Reshaping a nanobody against a DUF3887 domain-containing protein

The surface we are looking at belongs to a DUF3887 domain-containing protein from Gammaproteobacteria. It consists mainly of a helical stretch and a strand, followed by a loop and a further piece of helix, and it mixes nonpolar side chains with polar groups and accessible backbone. A nanobody covers it with its three CDR loops and part of its framework.

The target sequence: MKKALSILLLLPCLSFAKAPEVLENAMNGYLKDGNTAFITHLIKGSALEDEKSVLTQSNMISQIEAYYGALESWEVLADCPLTDRIRTTYYTMYYENGPVYGYLTTYKKKQGNEVTTKFLFHTEAERILPYTPIQKDQICDSNS

The starting nanobody: EVQLVESGGGLVQAGGSLRLSCVASGITDGGYGMAWYRQPPGNERDWVATIIGDATFYADSVKGRFTVSRDNAKNTLYLQMNSLEPEDTATYYCWDQEYQIWGQGTLVTVSS

The predicted pose of the binder on its target:
Amino acid sequence: MKKALSILLLLPCLSFAKAPEVLENAMNGYLKDGNTAFITHLIKGSALEDEKSVLTQSNMISQIEAYYGALESWEVLADCPLTDRIRTTYYTMYYENGPVYGYLTTYKKKQGNEVTTKFLFHTEAERILPYTPIQKDQICDSNS
Amino acid sequence: EVQLVESGGGLVQAGGSLRLSCVASGITDGGYGMAWYRQPPGNERDWVATIIGDATFYADSVKGRFTVSRDNAKNTLYLQMNSLEPEDTATYYCWDQEYQIWGQGTLVTVSS
């Protein structure tokens, strides 16, 4: 007679990485108002805020949309604190025909606002994530 | 320090060709997106062409005439411009996604 059961099933982690408000606003702007709204919200109130950044970054997303189709949804992959005031959030955007990976480094001002200090997105995971292949709970670890 | 330096601009007759180069110093991995923009005299800076990984994209006004390419071993972005028209007269700028920087520009003048 064969053993029927020997595998311990791990419950999925109930805690998910939490996006900064600036990223949530940018993603909601994208889904509602298009790719220019994504960039506009992402850099709002930061030293990165200027018309050339909106121009260049929105064009990159338009070209991704020509390649992958429309944005459908998004997800935070990890929230990686460096200090109490600096963190990097890794995310993915799900398009009709492929994913885009991104990161966002934010700074918490004394007034409580989080502003973007650096961001990047790319169709290739190895350009964004610290190492690949990985699981979500490993993104902030540098040991691989 | 990361820098972009464009070259290859100049005066050319309509129907002629030019090849622009953008050398990226201080960049060791050329896999990120890079683009060409142009600014006609007295006008805003307009998108021309982009390369992201192996994919290339072109503004409608340059499709079939311009080719963007990249040599990662030389950290150099190229723009091959064929069948040039007077409307292509502009300062051409290189842009890099990873560092979010511009080059100084190179002037292209197409005479009729």
């Amino acid at each position: 007679m064969k053993k029927a059961l020997s595998i311990l099933l791990l419950l999925p982690c109930l805690s998910f990485a939490k996006a900064p408000e600036v990223l949530e606003n940018a993603m909601n702007g994208y889904l509602k108002d298009g790719n220019t709204a994504f960039i506009t919200h992402l850099i709002k109130g930061s030293a990165l805020e200027d018309e050339k950044s909106v121009l260049t970054q929105s064009n990159m997303i338009s070209q991704i949309e020509a390649y992958y189709g429309a944005l459908e949804s998004w997800e935070v992959l990890a929230d990686c604190p460096l200090t109490d005031r600096i963190r990097t959030t890794y995310y993915t955007m799900y398009y009709e025909n492929g994913p885009v990976y991104g990161y966002l480094t934010t700074y918490k001002k004394k007034q409580g606002n989080e502003v973007t200090t650096k961001f990047l997105f790319h169709t290739e995971a190895e350009r964004i994530l610290p190492y690949t292949p990985i699981q979500k709970d490993q993104i902030c670890d540098s040991n691989s | 320090e990361v820098q972009l330096v464009e070259s290859g601009g100049g005066l050319v007759q309509a129907g002629g060709s030019l090849r622009l180069s953008c050398v990226a110093s201080g960049i060791t991995d050329g896999g990120y997106g890079m683009a060409w923009y142009r600014q006609p005299p007295g006008n805003e800076r307009d998108w021309v062409a982009t390369i992201i990984g192996d994919a290339t994209f072109y503004a409608d006004s340059v499709k079939g005439r311009f080719t963007v390419s990249r040599d990662n071993a030389k950290n150099t972005l190229y723009l091959q411009m064929n069948s040039l028209e007077p409307e292509d007269t502009a300062t051409y700028y290189c842009w890099d996604q990873e560092y979010q920087i511009w080059g100084q520009g190179t002037l292209v003048t197409v005479s009729s």

At each step we make a replacement in the binder and compare the result with the running best. The structures and binding effects all come from computation, with nothing measured in the laboratory.

Step 1. G31L, in CDR1, leaves predicted affinity about the same. The glycine backbone hydrogen-bonds to target H122, whereas leucine loses that bond and only grazes target R127. Other contacts shift in both directions, perhaps cancelling out, and we keep the glycine.

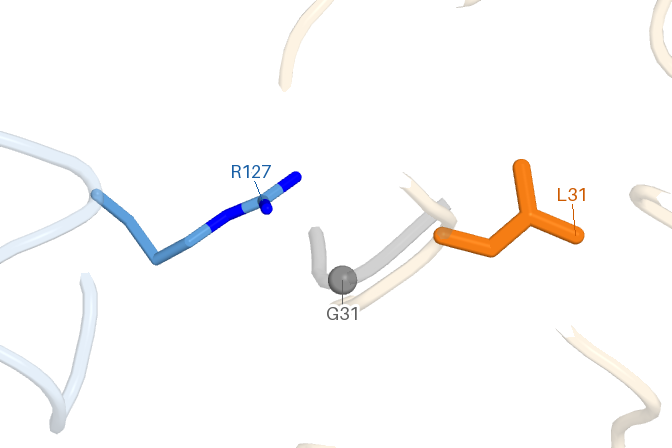
G31L beside target R127, with the old side chain gray, the new one orange and the target blue. Only one of the repeated predictions is pictured each time, with dashes for its possible hydrogen bonds; the text goes by what most predictions agree on, which may be fewer bonds.

Step 2. W95L, in CDR3, is predicted to weaken binding sharply. Tryptophan lies across T56, Q57 and M60 on the target helix; with leucine, the nanobody cannot be placed reliably. The smaller side chain probably cannot cover the same surface, so tryptophan stays.

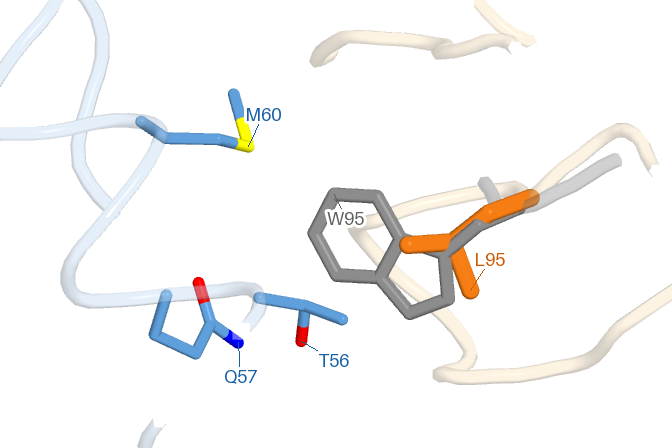
W95L with target T56, Q57 and M60.

Step 3. With I52T, in CDR2, predicted affinity hardly moves. Isoleucine rests against target M60, which the smaller, polar threonine only brushes, and binder Q97 also loses its contact with M60. These losses seem to cost little, but the running best is unchanged.

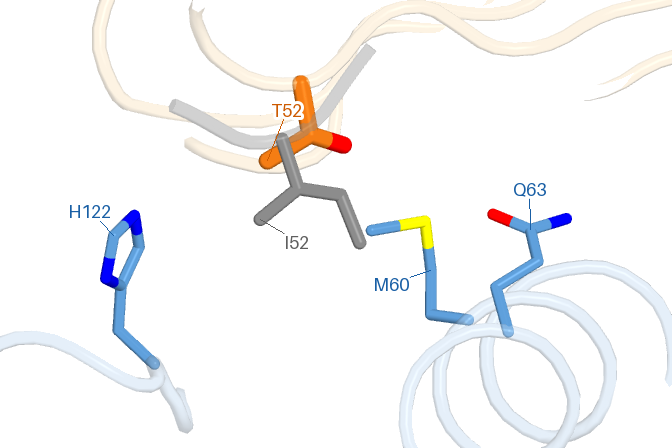
I52T with target M60, Q63 and H122.

Step 4. E98Y, in CDR3, is predicted to make little difference to binding. The hydrogen bond to target K118 survives, as it comes from the binder's backbone. Tyrosine adds contact with target L120, while other shifts include binder Y32 leaving target H122. We retain glutamate.

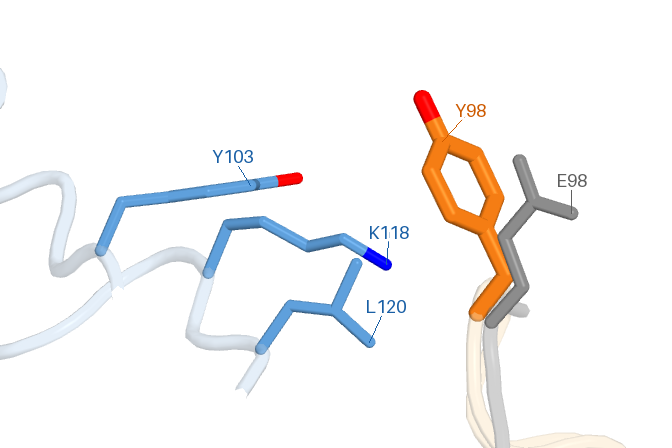
E98Y with target Y103, K118 and L120.

Step 5. Q97R, also in CDR3, is predicted to diminish binding greatly. Glutamine spans the target's helix and strand, touching M60 and L120 and hydrogen-bonding to the F121 backbone. Arginine yields no dependable arrangement of the complex, possibly because its length and charge spoil that fit. Glutamine remains.

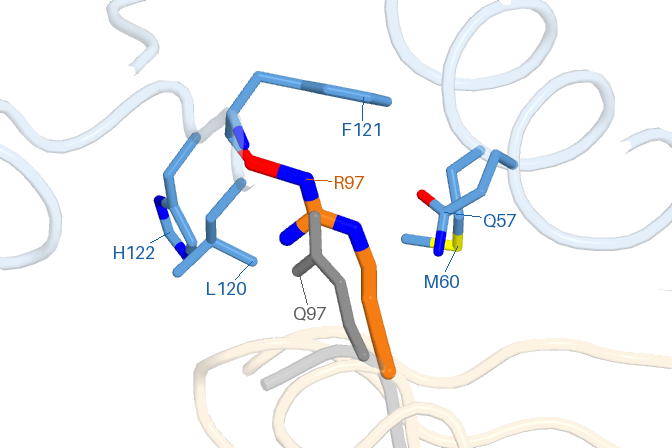
Q97R with target Q57, M60, L120, F121 and H122.

Step 6. After T50S, in CDR2, predicted affinity is essentially level. Serine keeps the hydrogen bond to target Q63 but gives up threonine's close packing against it. The extra methyl group therefore appears dispensable here, though we continue with threonine.

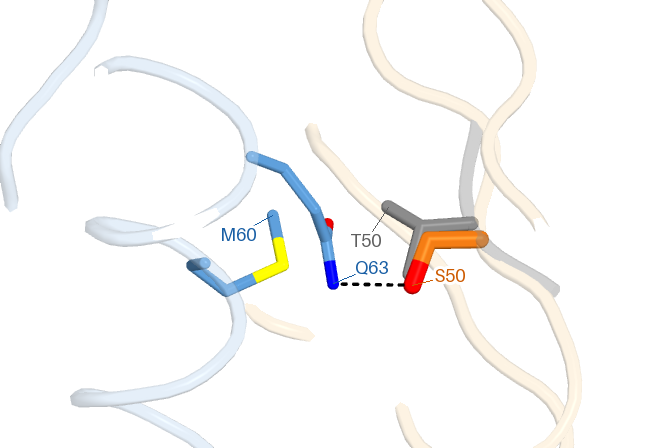
T50S with target M60 and Q63.

Step 7. I52L is predicted to strengthen binding. Where isoleucine meets target M60, leucine also reaches I64 and H122. Moving the branch farther from the backbone seems to suit this largely nonpolar patch, even though binder Y32 loses touch with target H122 and binder Q100 loses its hydrogen bond to the target F119 backbone. This becomes the running best.

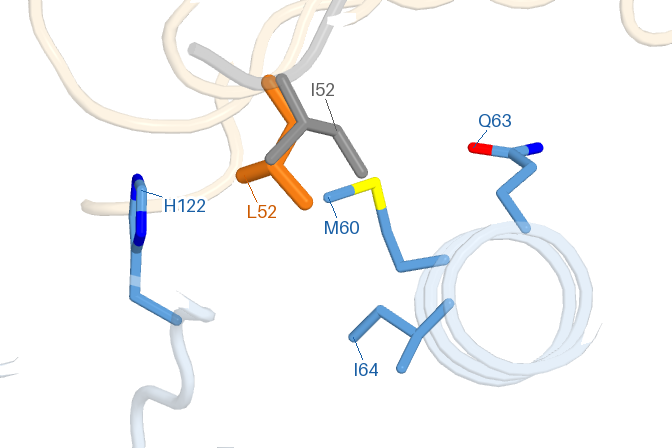
I52L with target M60, Q63, I64 and H122.

Step 8. With Q97N, predicted affinity decreases steeply. Asparagine keeps the amide but is one carbon shorter, and the model finds no convincing placement for the binder. An amide alone is apparently insufficient: contact with target M60, L120 and F121 may depend on glutamine's exact geometry. We discard the replacement.

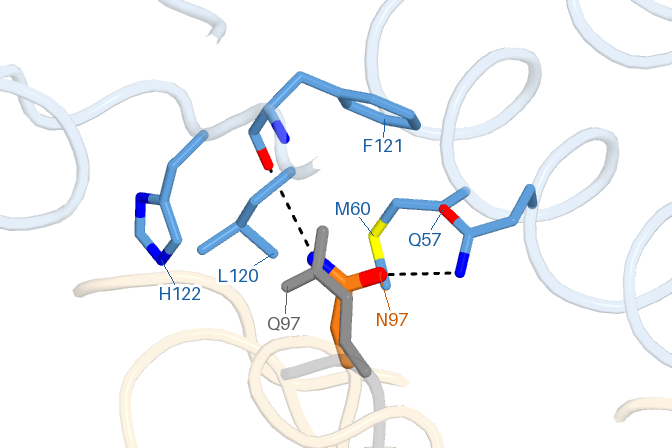
Q97N with target Q57, M60, L120, F121 and H122.

Step 9. Y99S, in CDR3, is predicted to leave binding much as it is. Neither tyrosine nor serine makes a lasting contact with the target, which plausibly explains why removing a whole ring matters so little. Tyrosine stays.

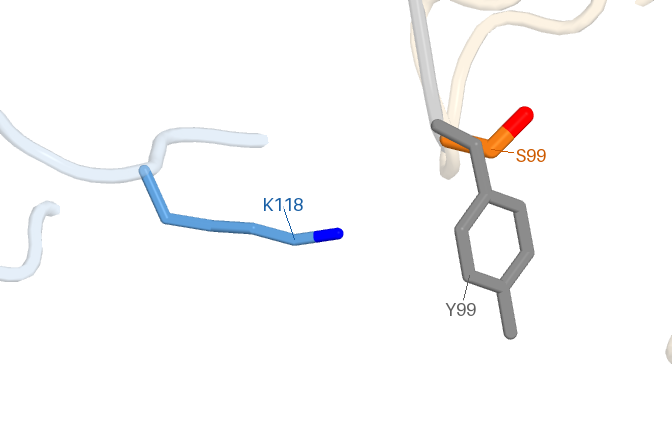
Y99S with target K118.

Step 10. Q97I is predicted to weaken binding severely. Isoleucine might suit the nonpolar target residues M60 and L120, but its side chain cannot reproduce glutamine's hydrogen bond to the target F121 backbone. That explanation is an inference, since no trustworthy complex emerges. We keep glutamine.

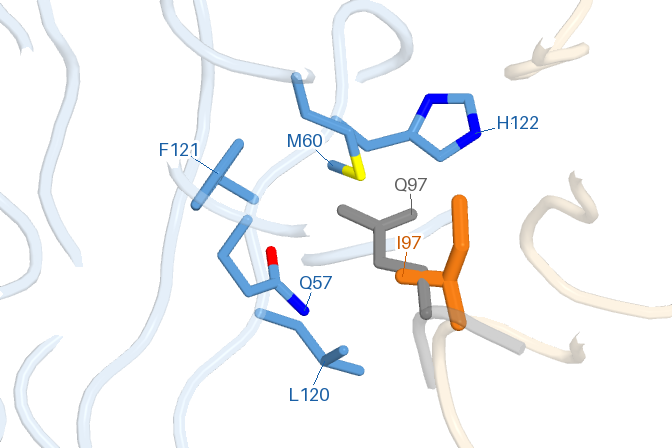
Q97I with target Q57, M60, L120, F121 and H122.

Step 11. With F57H, in CDR2, predicted affinity decreases. Phenylalanine lies against target Q63 and Y67, while histidine holds only Q63. Hydrogen bonds also rearrange, and binder T50 loses its bond to Q63. The larger, less polar ring probably makes a better partner for Y67, and we retain it.

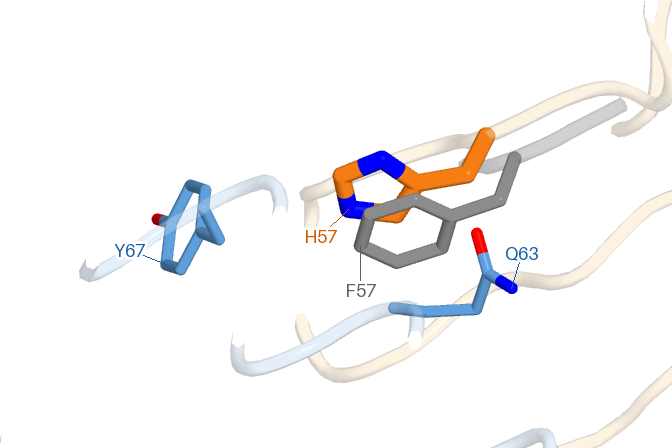
F57H with target Q63 and Y67.

Step 12. Q100D, in CDR3, is predicted to boost binding. In the running best, glutamine merely skims target S53, Q57 and F119. Aspartate forms a hydrogen bond to S53 on the helix. A carboxylate is a good acceptor, and trading loose contacts for a defined bond likely explains the gain. We carry D100 forward alongside L52.

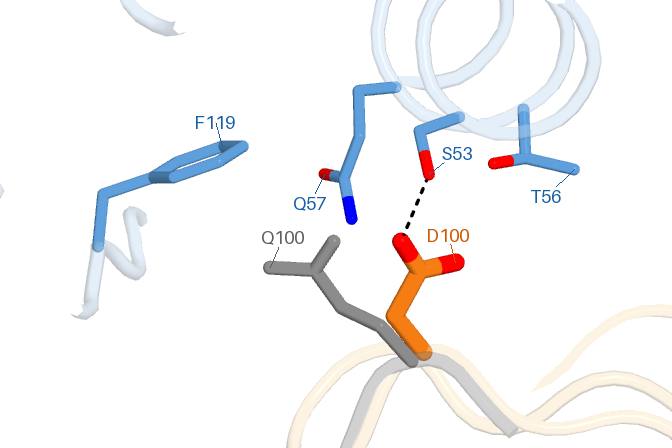
Q100D with target S53, T56, Q57 and F119.

Step 13. G33W, in CDR1, brings a large decrease in predicted affinity. Glycine sits just within reach of target M60 and H122, and with tryptophan the binder's position becomes uncertain. There may simply be no room for so bulky a ring, and glycine stays.

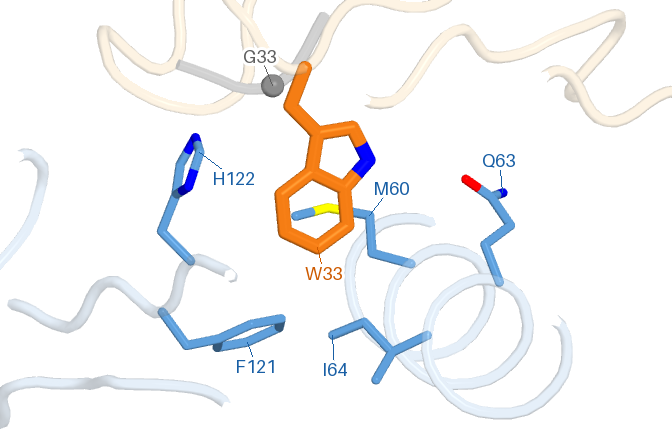
G33W with target M60, Q63, I64, F121 and H122.

Step 14. Q97V is predicted to diminish binding drastically. Valine is short and nonpolar, and no reliable model shows what becomes of the contacts with target M60, L120 and F121. Taken with arginine, asparagine and isoleucine, it suggests that the site needs both glutamine's reach and its neutral amide. The running best stands.

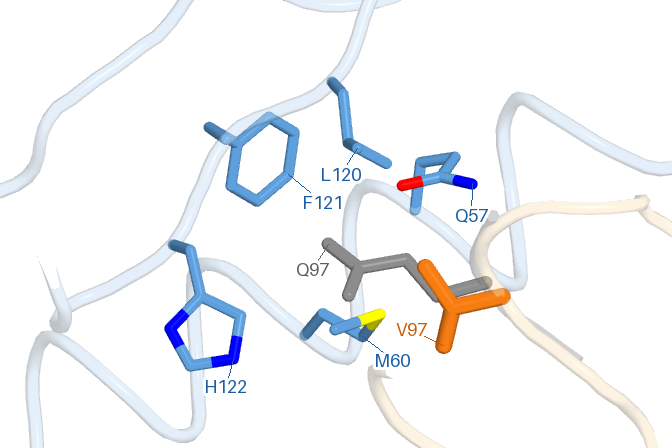
Q97V with target Q57, M60, L120, F121 and H122.

Step 15. With A55L, in the binder's CDR2, predicted affinity increases. Both residues lean on target Y67, but leucine offers the ring more nonpolar surface, a likely source of the gain. Elsewhere, binder W95 acquires a hydrogen bond to target T56, which may contribute. The replacement joins L52 and D100 in the running best.

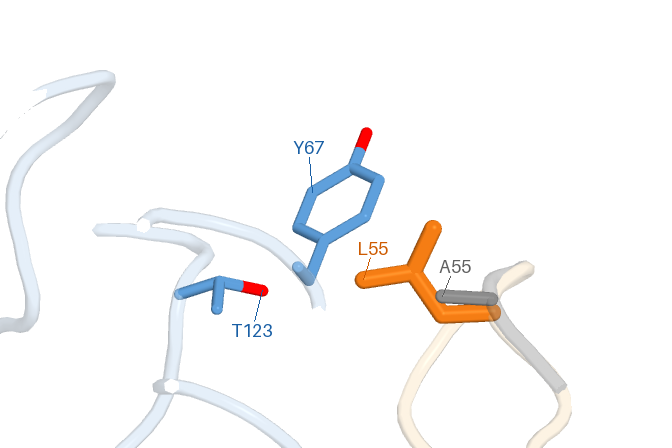
A55L with target Y67 and T123.

Step 16. F57V is predicted to weaken binding. Like histidine, valine keeps contact with target Q63 and loses Y67, so nonpolar character alone seems inadequate. Farther away, binder Y37 parts from target L55, and binder W95 loses its hydrogen bond to target T56. We stay with phenylalanine.

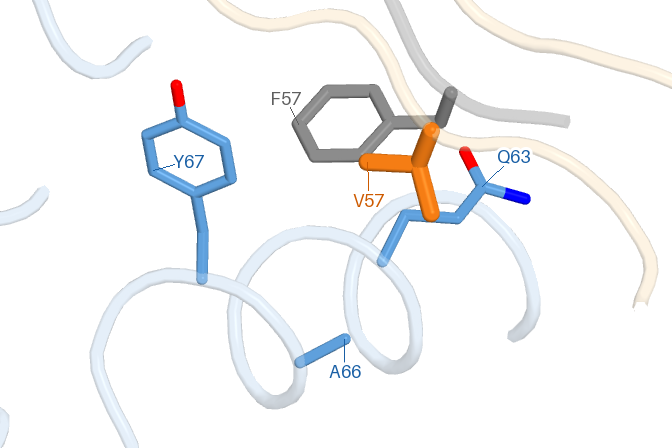
F57V with target Q63, A66 and Y67.

Step 17. With T50P, predicted affinity decreases greatly. Threonine now touches target M60 as well as Q63, and hydrogen-bonds to the latter. Proline still meets Q63 but loses the bond and the M60 contact, and binder Q97 also leaves M60. Since serine is tolerated, the missing hydroxyl or proline's constraint on the backbone may be responsible. Threonine remains.

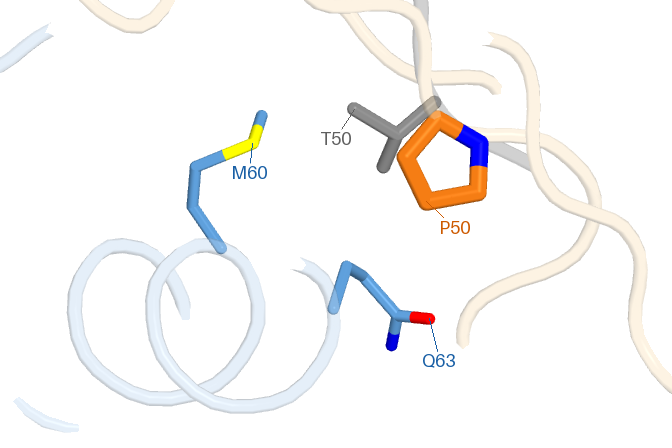
T50P with target M60 and Q63.

The overall best design thus carries I52L, Q100D and A55L. It is predicted to bind far more strongly than the starting nanobody, and its interface is modelled with confidence.

Its sequence: EVQLVESGGGLVQAGGSLRLSCVASGITDGGYGMAWYRQPPGNERDWVATILGDLTFYADSVKGRFTVSRDNAKNTLYLQMNSLEPEDTATYYCWDQEYDIWGQGTLVTVSS

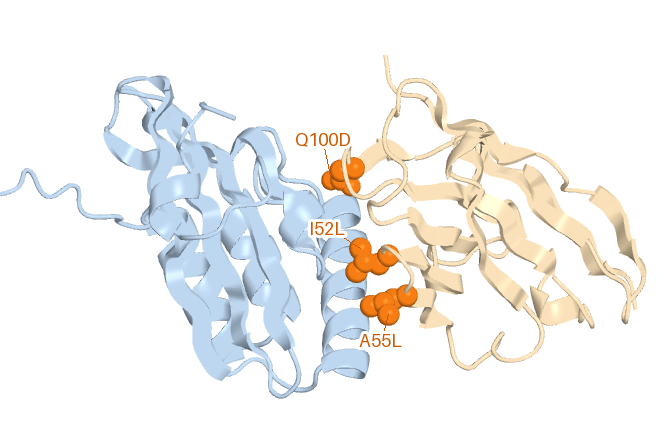
The whole final complex, with the target pale blue, the binder pale orange and the side chains that differ from the start as orange spheres.

So what does this target want from a binder? In CDR3, the predictions favor a broad tryptophan at 95 against the target helix, and glutamine at 97 to link target M60 with the strand at L120 and F121. At binder position 100, they favor a short hydrogen-bond acceptor, aspartate, facing target S53.

In CDR2, they favor leucine at 52, reaching target M60, I64 and H122, along with leucine at 55 and phenylalanine at 57 against target Y67. Binder position 50 suits a small hydroxyl side chain, threonine or serine, that can bond to target Q63. Binder positions 31, 98 and 99 are indifferent to the replacements tried.

The changes to avoid in the binder, by these predictions, are great bulk at 33, proline at 50, smaller substitutes for the rings at 57 and 95, and a departure from glutamine at 97, even to its close relative asparagine.